Researcher: The target is an Arc-like DNA binding domain-containing protein from Chloroflexota: MALQTVTLRLPDLIYRQIERSARRMRRSVEDELVVVVSSALPTLEDLPADIVDDLAQLAYLTDAELWQAARSALSRRDSERMQALLLKRQCEELSTAEEREAKRLAYRSDRTMLVRAQAAVLLKDRGHDISSLRPTLAAA

The starting nanobody, numbered sequentially, is: QVQLQESGGGLVQAGGSLRLSCAASGSISNSDHVGWYRQAPGKQREFVAISWFRVSDYAGSVKGRFTISRDNAKNTVYLQMNSLEPEDTAVYYCNVETESGDYWGQGTQVTVSA

This is the structural model for those sequences.
């Protein structure tokens, strides 16, 4: 339940879009901004229990391992296969088996993103300066 | 170069359990993707389980019955297989993907009788 305060400077066009949405939804600009950001990010309450349990296991990693996790990416094999399937889908239909494979790889990509995010949280909780990590923590 | 050797396969009755082990000749780190694949006669090799940074993913047909784990101190990857079905009969292969390469074991036979 702890709240963190962030001060932002928004481009005028973006601010007006949020302001119009906030007025339509009958809430403050600040509340609407929180809603928009929250809807773009997964929350632990919305995740399947097995994912939550797996992410909890990262607490057993050493600091060095957490830095590796915070910078980790989808494996080279999975990344290349995912790209190949996505490109093929743009030009032709995937088979049922290929669609199942693409869904599994997308699921792994999502889990990799969650691993990066949770590792960064753990490093920050342990007192590390995580400012060197890429914006994927802020946008993903 | 990493060499992988599977063990723990054998004949088991339906409903039984087996634990497969995969010994690696070199160090396995949490950043390495470790996994299990299987190949039944006349079929293509199919994904079973994968793990990295203590996170795992499973094929739908084995989820809830199989558990991948590792012991990095022993350079060993495990597959605990419970509630085995005849459809699980296959040669099971250990896989480790590192930054330097993608390594496979020679496989261990698992046979599940009705």
């Amino acid at each position: 339940m702890a709240l963190q305060t962030v001060t932002l400077r928004l481009p005028d066009l973006i601010y007006r879009q949020i302001e119009r949405s906030a007025r339509r939804m009958r809430r403050s600009v600040e509340d609407e901004l929180v809603v928009v950001v929250s809807s773009a990010l997964p929350t632990l309450e919305d995740l399947p229990a097995d994912i939550v349990d797996d992410l909890a296991q990262l607490a057993y990693l050493t600091d060095a391992e957490l830095w590796q996790a915070a910078r980790s990416a989808l494996s080279r094999r999975d990344s290349e296969r995912m790209q190949a399937l996505l490109l093929k889908r743009q030009c032709e239909e995937l088979s049922t088996a290929e669609e199942r494979e693409a869904k599994r790889l997308a699921y792994r990509s999502d889990r990799t993103m969650l691993v990066r995010a949770q590792a960064a949280v753990l490093l920050k909780d342990r007192g590390h300066d995580i400012s060197s990590l890429r914006p994927t923590l802020a946008a993903a | 170069q990493v060499q992988l050797q599977e063990s723990g396969g054998g004949l088991v009755q339906a409903g039984g359990s087996l634990r497969l082990s995969c010994a690696a000749s070199g160090s396995i780190s949490n950043s390495d993707h470790v996994g299990w694949y299987r190949q039944a006669p006349g079929k293509q090799r199919e994904f079973v389980a994968i793990s990295w940074f203590r996170v795992s993913d499973y094929a739908g047909s084995v989820k809830g019955r199989f558990t991948i784990s590792r012991d990095n101190a022993k350079n060993t990857v495990y597959l605990q297989m419970n509630s085995l079905e005849p459809e699980d009969t296959a040669v099971y292969y250990c896989n480790v993907e590192t930054e330097s390469g993608d390594y496979w074991g020679q496989g261990t036979q698992v046979t599940v009788s009705a």

Modeller: All structures and binding changes here are computed predictions, not laboratory measurements.

Researcher: True or false: N30D/F53L/D57I/E97D strengthens binding.

Modeller: False; predicted binding is far weaker, with no reliable pose. Originally, Asn30 hydrogen-bonds to target Glu65, Phe53 rests against target Gln68, Ala69, Ser72 and Val115, and Asp57 and Glu97 form salt bridges with target Arg108 and Arg77, respectively. Charge repulsion at Glu65 or a lost salt bridge could contribute, but the effects are inseparable.

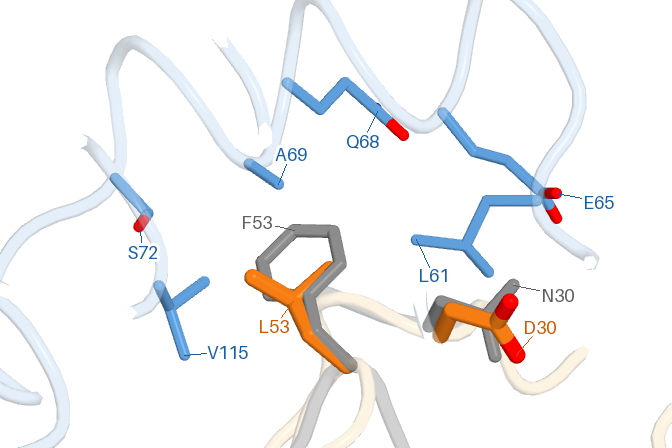
F53L and N30D overlaid on the earlier pose near target Glu65 and Ala69, with old side chains gray, new ones orange and target residues blue. Throughout, dashed lines are the polar contacts of just the one model drawn; the text goes by what most predictions agree on, which may be fewer bonds.

Researcher: Would F53L alone outcompete the starting design?

Modeller: No, it is expected to lose badly, and its placement is uncertain. In this background, the CDR2 ring may be needed to cover the target's helical surface around Ala69 and Val115.

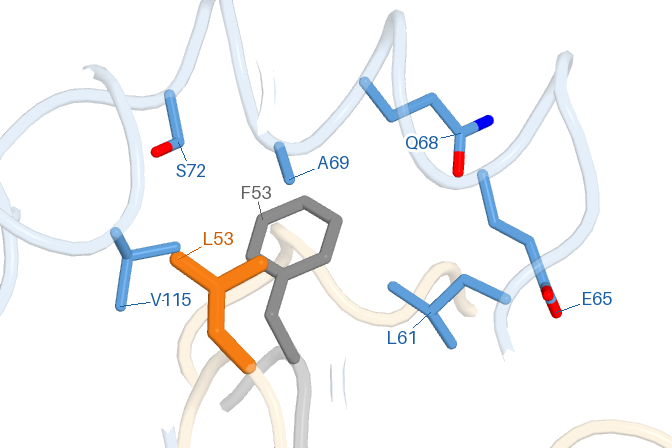
F53L beside target Gln68, Ala69, Ser72 and Val115.

Researcher: Does I50Y make the binder less effective?

Modeller: Yes, less effective in the prediction, with no dependable pose. Ile50 in CDR2 lies against target Arg108, where a bulkier tyrosine may not fit.

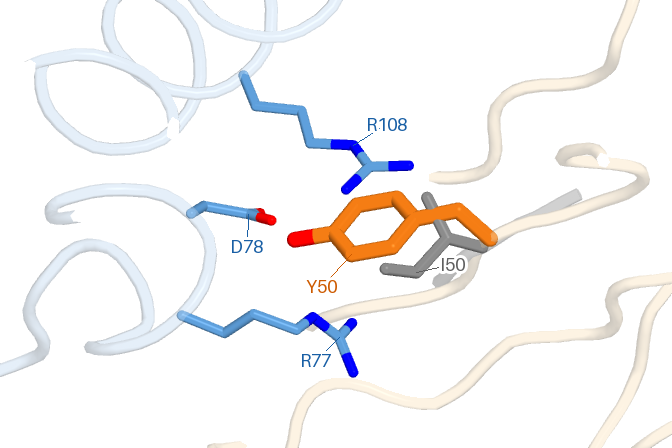
I50Y near target Arg77, Asp78 and Arg108.

Researcher: Is the N95I mutant predicted to bind more strongly?

Modeller: No, it appears to bind far more weakly and finds no convincing position. Asn95 in CDR3 hydrogen-bonds to target Arg77. Isoleucine's side chain cannot, which probably matters beside a charged group.

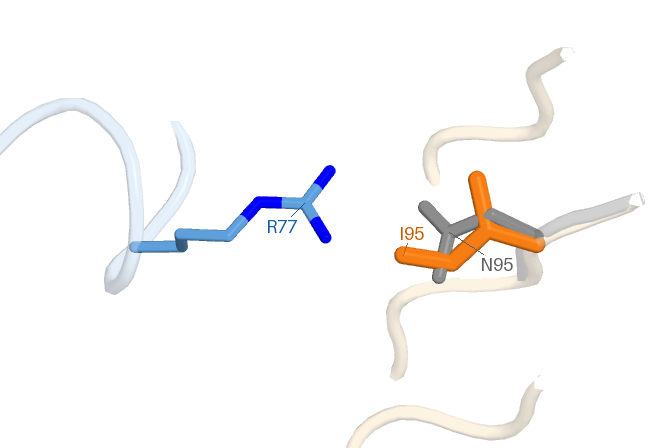
N95I overlaid on the earlier pose beside target Arg77.

Researcher: Is S31Y/R54L/D57L/N95S worth pursuing?

Modeller: No, modelled binding is much worse and the pose unreliable. Ser31 only grazes target Gln68, but the other mutations replace residues contacting target Gln57, Leu61, Arg108 and Arg77. Losing Asp57's charge is just one possible cause.

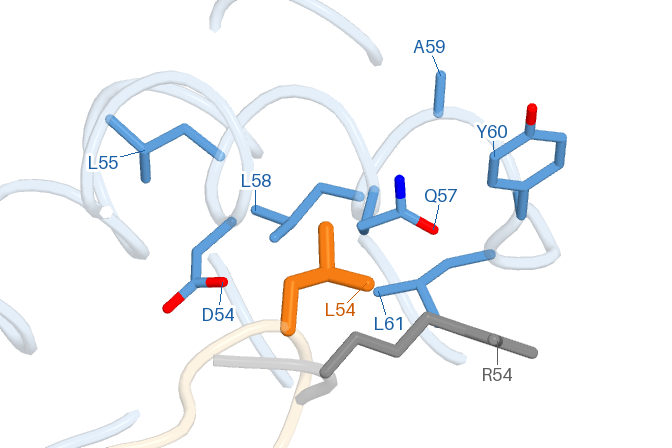
R54L overlaid on the earlier pose near target Gln57, Leu58 and Leu61.

Researcher: Does N30Y enhance binding?

Modeller: Yes, it enhances predicted binding. This CDR1 position trades its hydrogen bond to target Glu65 for packing against both Glu65 and Leu61. Covering the nonpolar leucine with a ring seems worth more than the polar bond. Tyr30 is carried forward.

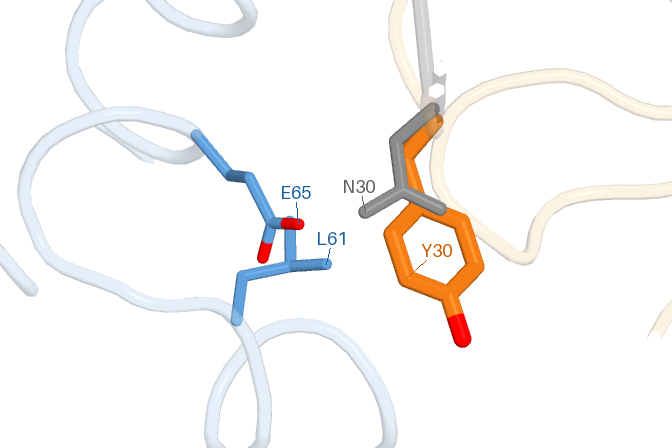
N30Y beside target Leu61 and Glu65.

Researcher: True or false: adding F53L/R54Y/N95D/D102V strengthens binding.

Modeller: False; computed binding is far weaker, without a trustworthy pose. The mutant alters both CDR2 residues touching target Leu61, and valine cannot keep Asp102's salt bridge to target Arg77. Asn95, another partner of that arginine, changes too, so blame cannot be assigned.

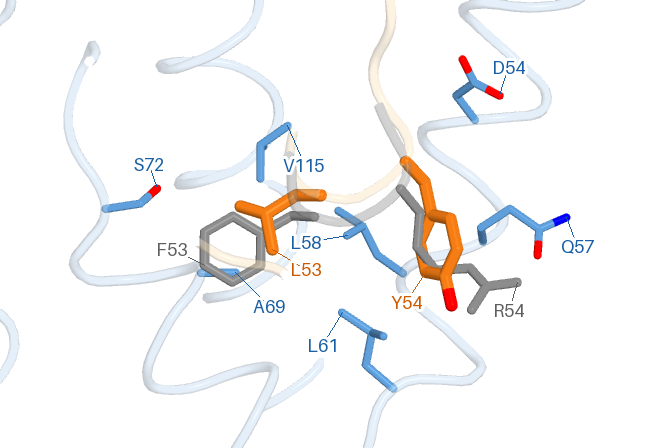
F53L and R54Y near target Gln57, Leu61 and Ala69.

Researcher: Would S31P outcompete the best design so far?

Modeller: No, it is predicted to lose. Proline presses against target Gln68, which serine only brushed, but binder Arg54 loses contact with target Leu61. A stiffer CDR1 may shift the neighbouring loop in this background.

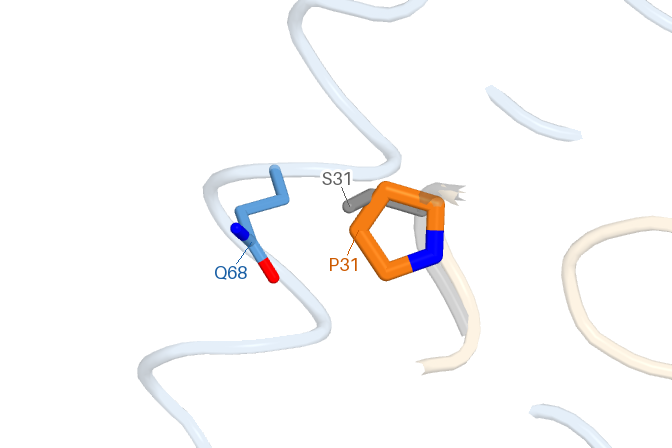
S31P beside target Gln68.

Researcher: Does V55I make the binder less effective?

Modeller: No, it is modelled as about equally effective. Isoleucine keeps valine's contacts with target Asp54 and Val115 and also reaches Leu55 and Leu58. The extra packing brings no clear benefit, so Val55 stays.

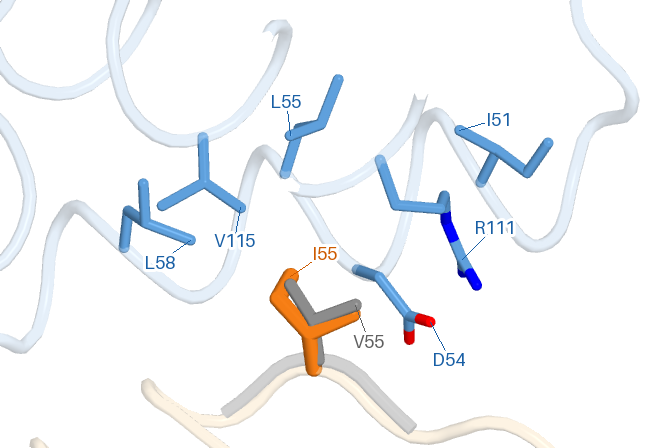
V55I among target Asp54, Leu55, Leu58 and Val115.

Researcher: Is the E97P mutant predicted to bind more strongly?

Modeller: No, it appears far weaker, with no credible pose. Glu97 in CDR3 hydrogen-bonds to target Ser75 and the backbone of Arg76 and Arg77, and pairs with Arg77's charge. Proline offers none of this and may also distort the loop.

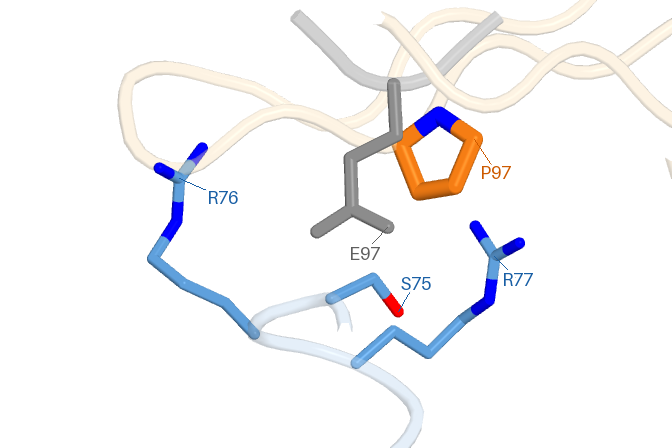
E97P overlaid on the earlier pose near target Ser75, Arg76 and Arg77.

Researcher: Is S31L/F53M/R54K/D57N worth pursuing?

Modeller: No, it is expected to bind much worse, and its placement is unresolved. Methionine removes the ring beside target Leu61 and Ala69, and neutral asparagine cannot form Asp57's salt bridge to target Arg108. Either could matter, as could the other mutations.

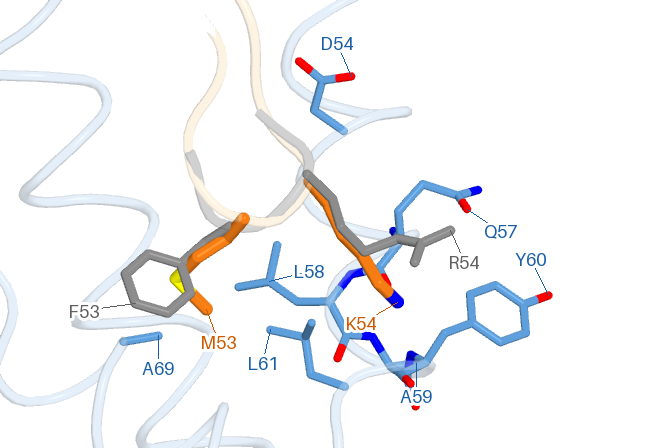
F53M and R54K overlaid on the earlier pose near target Gln57, Leu61 and Ala69.

Researcher: Does Y30W/R54F/V55I/D57E enhance binding?

Modeller: Yes, predicted binding improves. Trp30 still covers target Leu61 and Glu65. Phe54 keeps the old contacts with target Gln57 and Leu61 and adds Leu58, while Ile55 adds target Arg111. The longer Glu57 retains the salt bridge to target Arg108 and also packs against it.

Binder Ser56 and Lys63 lose polar links to target Asp54 and Asp50, respectively. Better coverage of the leucines may outweigh that, though no single mutation can claim the gain. All four are carried forward.

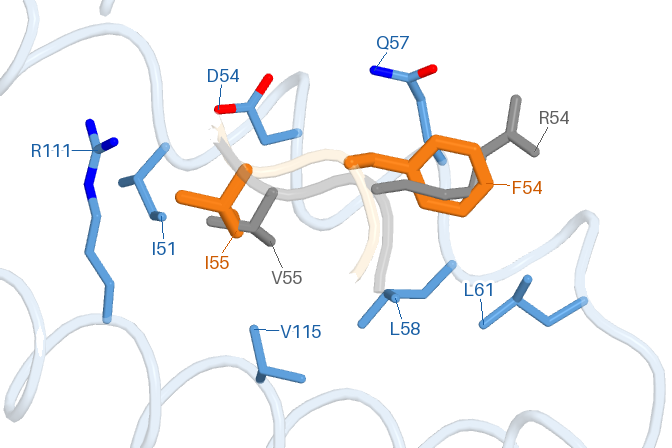
V55I and R54F near target Leu58, Leu61, Arg111 and Val115.

Researcher: True or false: S29D/S31R/S56T/E57D strengthens binding.

Modeller: False; modelled binding is far weaker. Positions 29 and 31 still only skim target Gln68, Thr56 keeps the backbone hydrogen bond to target Arg111, and Asp57 keeps the Arg108 salt bridge. However, binder Ile50, Trp52 and Phe53 lose their packing on target Arg108, Arg111 and Leu58, respectively. New hydrogen bonds from binder His33 apparently do not compensate.

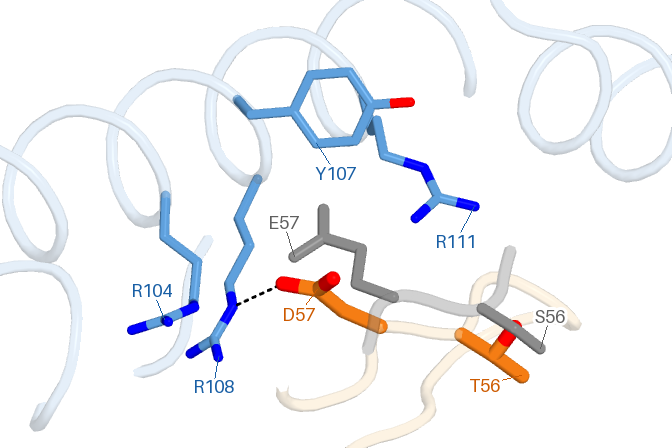
E57D and S56T near target Arg104, Arg108 and Arg111.

Researcher: Would H33S/W52Y/I55V/S56I outcompete the best design so far?

Modeller: No, it is predicted to lose heavily, with no well-defined pose. Trp52 lies against target Arg108 and Arg111, and tyrosine offers them a smaller aromatic face. That is a plausible cause, but untested alone.

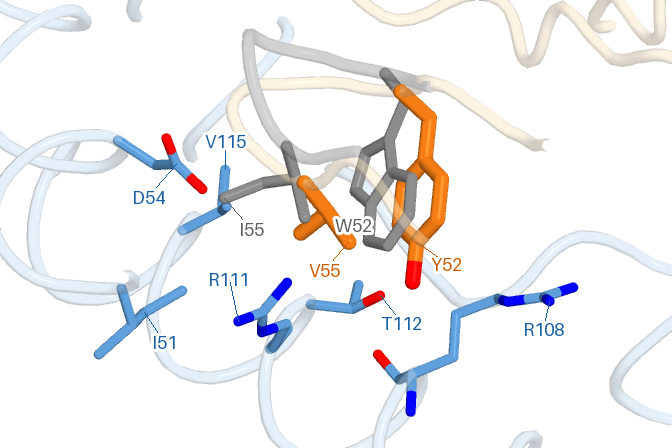
W52Y and I55V overlaid on the earlier pose near target Arg108, Arg111 and Val115.

Researcher: Does S31P make this design less effective?

Modeller: No, this time it is computed to be about as effective. Like serine, proline hardly meets target Gln68, while CDR2 gains some contacts and loses others. Its cost seems to depend on the surrounding residues. Ser31 stays.

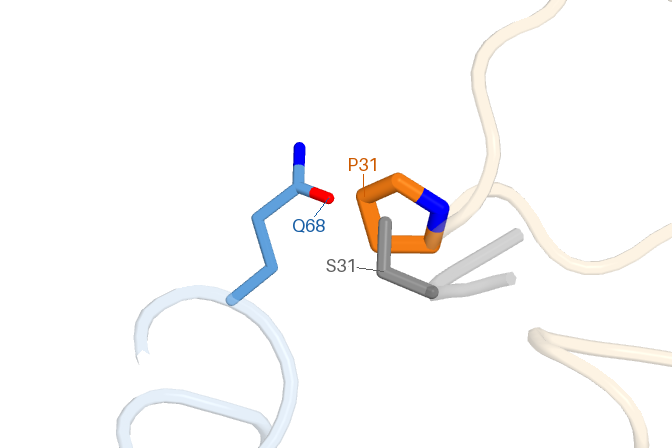
S31P near target Gln68.

Researcher: Is the W30N/F54R/S56T/E57D mutant predicted to bind more strongly?

Modeller: No, it appears weaker. Asn30 regains the hydrogen bond to target Glu65 but leaves Leu61, and Arg54 gives up target Leu58. Asp57 forms salt bridges with target Arg108 and Arg111, yet binder Ile50 and Trp52 lose the same packing as in the other mutant containing S56T/E57D. Added polar bonds seem a poor exchange for that packing.

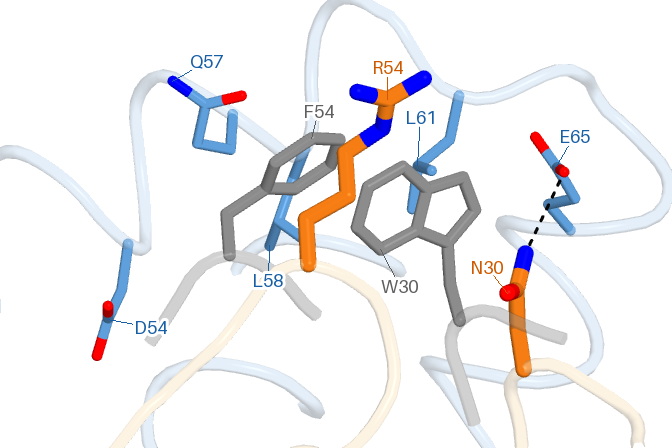
F54R and W30N near target Leu58, Leu61 and Glu65.

Researcher: Is F53V worth pursuing?

Modeller: No, predicted binding is much worse. Valine keeps contact with target Ala69 and Val115 but loses Leu58, Leu61 and Gln68. It may be too short, or its branching next to the backbone may not suit the loop.

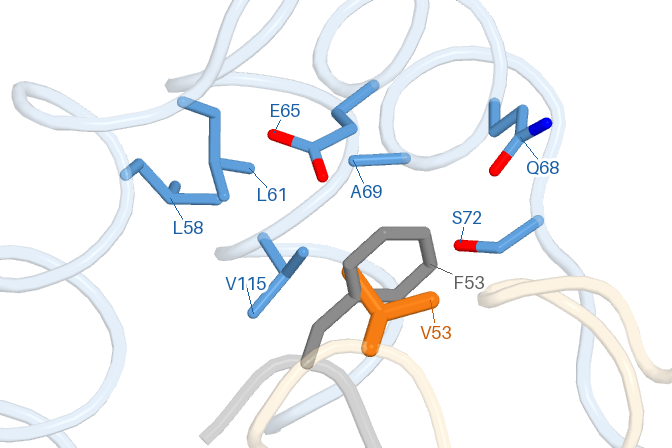
F53V near target Leu58, Leu61, Ala69 and Val115.

Researcher: Does F53L enhance binding in the best design so far?

Modeller: Yes, it enhances predicted binding and is kept, despite its large cost in the starting design. Leu53 packs only against target Ala69, while binder Trp30 gains target Gln68 and binder Phe54 gains target Asp54. Those rings may now cover for the missing phenylalanine. Still, binder Trp52 and Ile55 lose some packing, and the contacts do not explain why leucine fares so much better than valine.

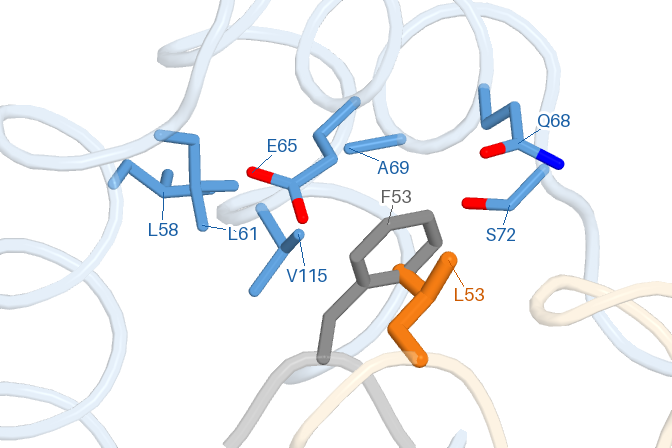
F53L near target Leu61, Gln68, Ala69 and Val115.

Researcher: Which design is best overall?

Modeller: The one carrying N30W/F53L/R54F/V55I/D57E, predicted to bind far better than the start, with a confidently modelled interface: QVQLQESGGGLVQAGGSLRLSCAASGSISWSDHVGWYRQAPGKQREFVAISWLFISEYAGSVKGRFTISRDNAKNTVYLQMNSLEPEDTAVYYCNVETESGDYWGQGTQVTVSA

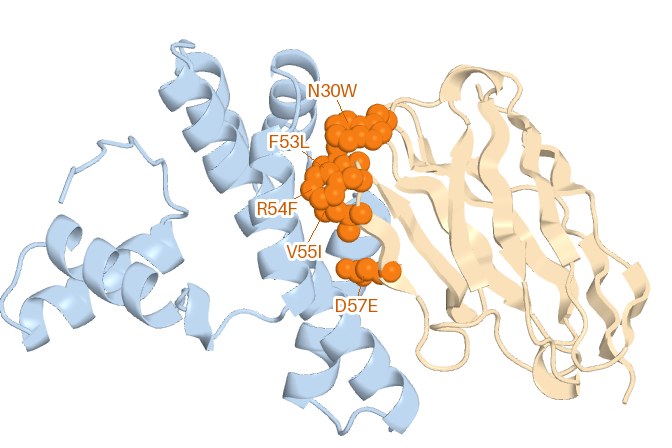
The final complex, with the target pale blue, the binder pale orange and side chains differing from the start as orange spheres.

Researcher: What does this target want from a binder?

Modeller: The predictions favor nonpolar cover for target Leu58 and Leu61, with an aromatic ring at binder position 30 and probably at 54. With those in place, position 53 prefers leucine to phenylalanine, while valine is disfavored. Position 55 takes valine or isoleucine, and proline at 31 offers nothing.

The target's arginines appear to need both packing and polar partners. Around Arg108, the predictions favor binder Ile50, Trp52 and an acid at 57, here glutamate, although 52 and 57 were never changed alone. Around Arg77, they favor keeping the binder's network of Tyr37, Asn95, Glu97 and Asp102. They argue against tyrosine at 50, isoleucine at 95, proline at 97, and assuming that a mutation behaves alike in every background.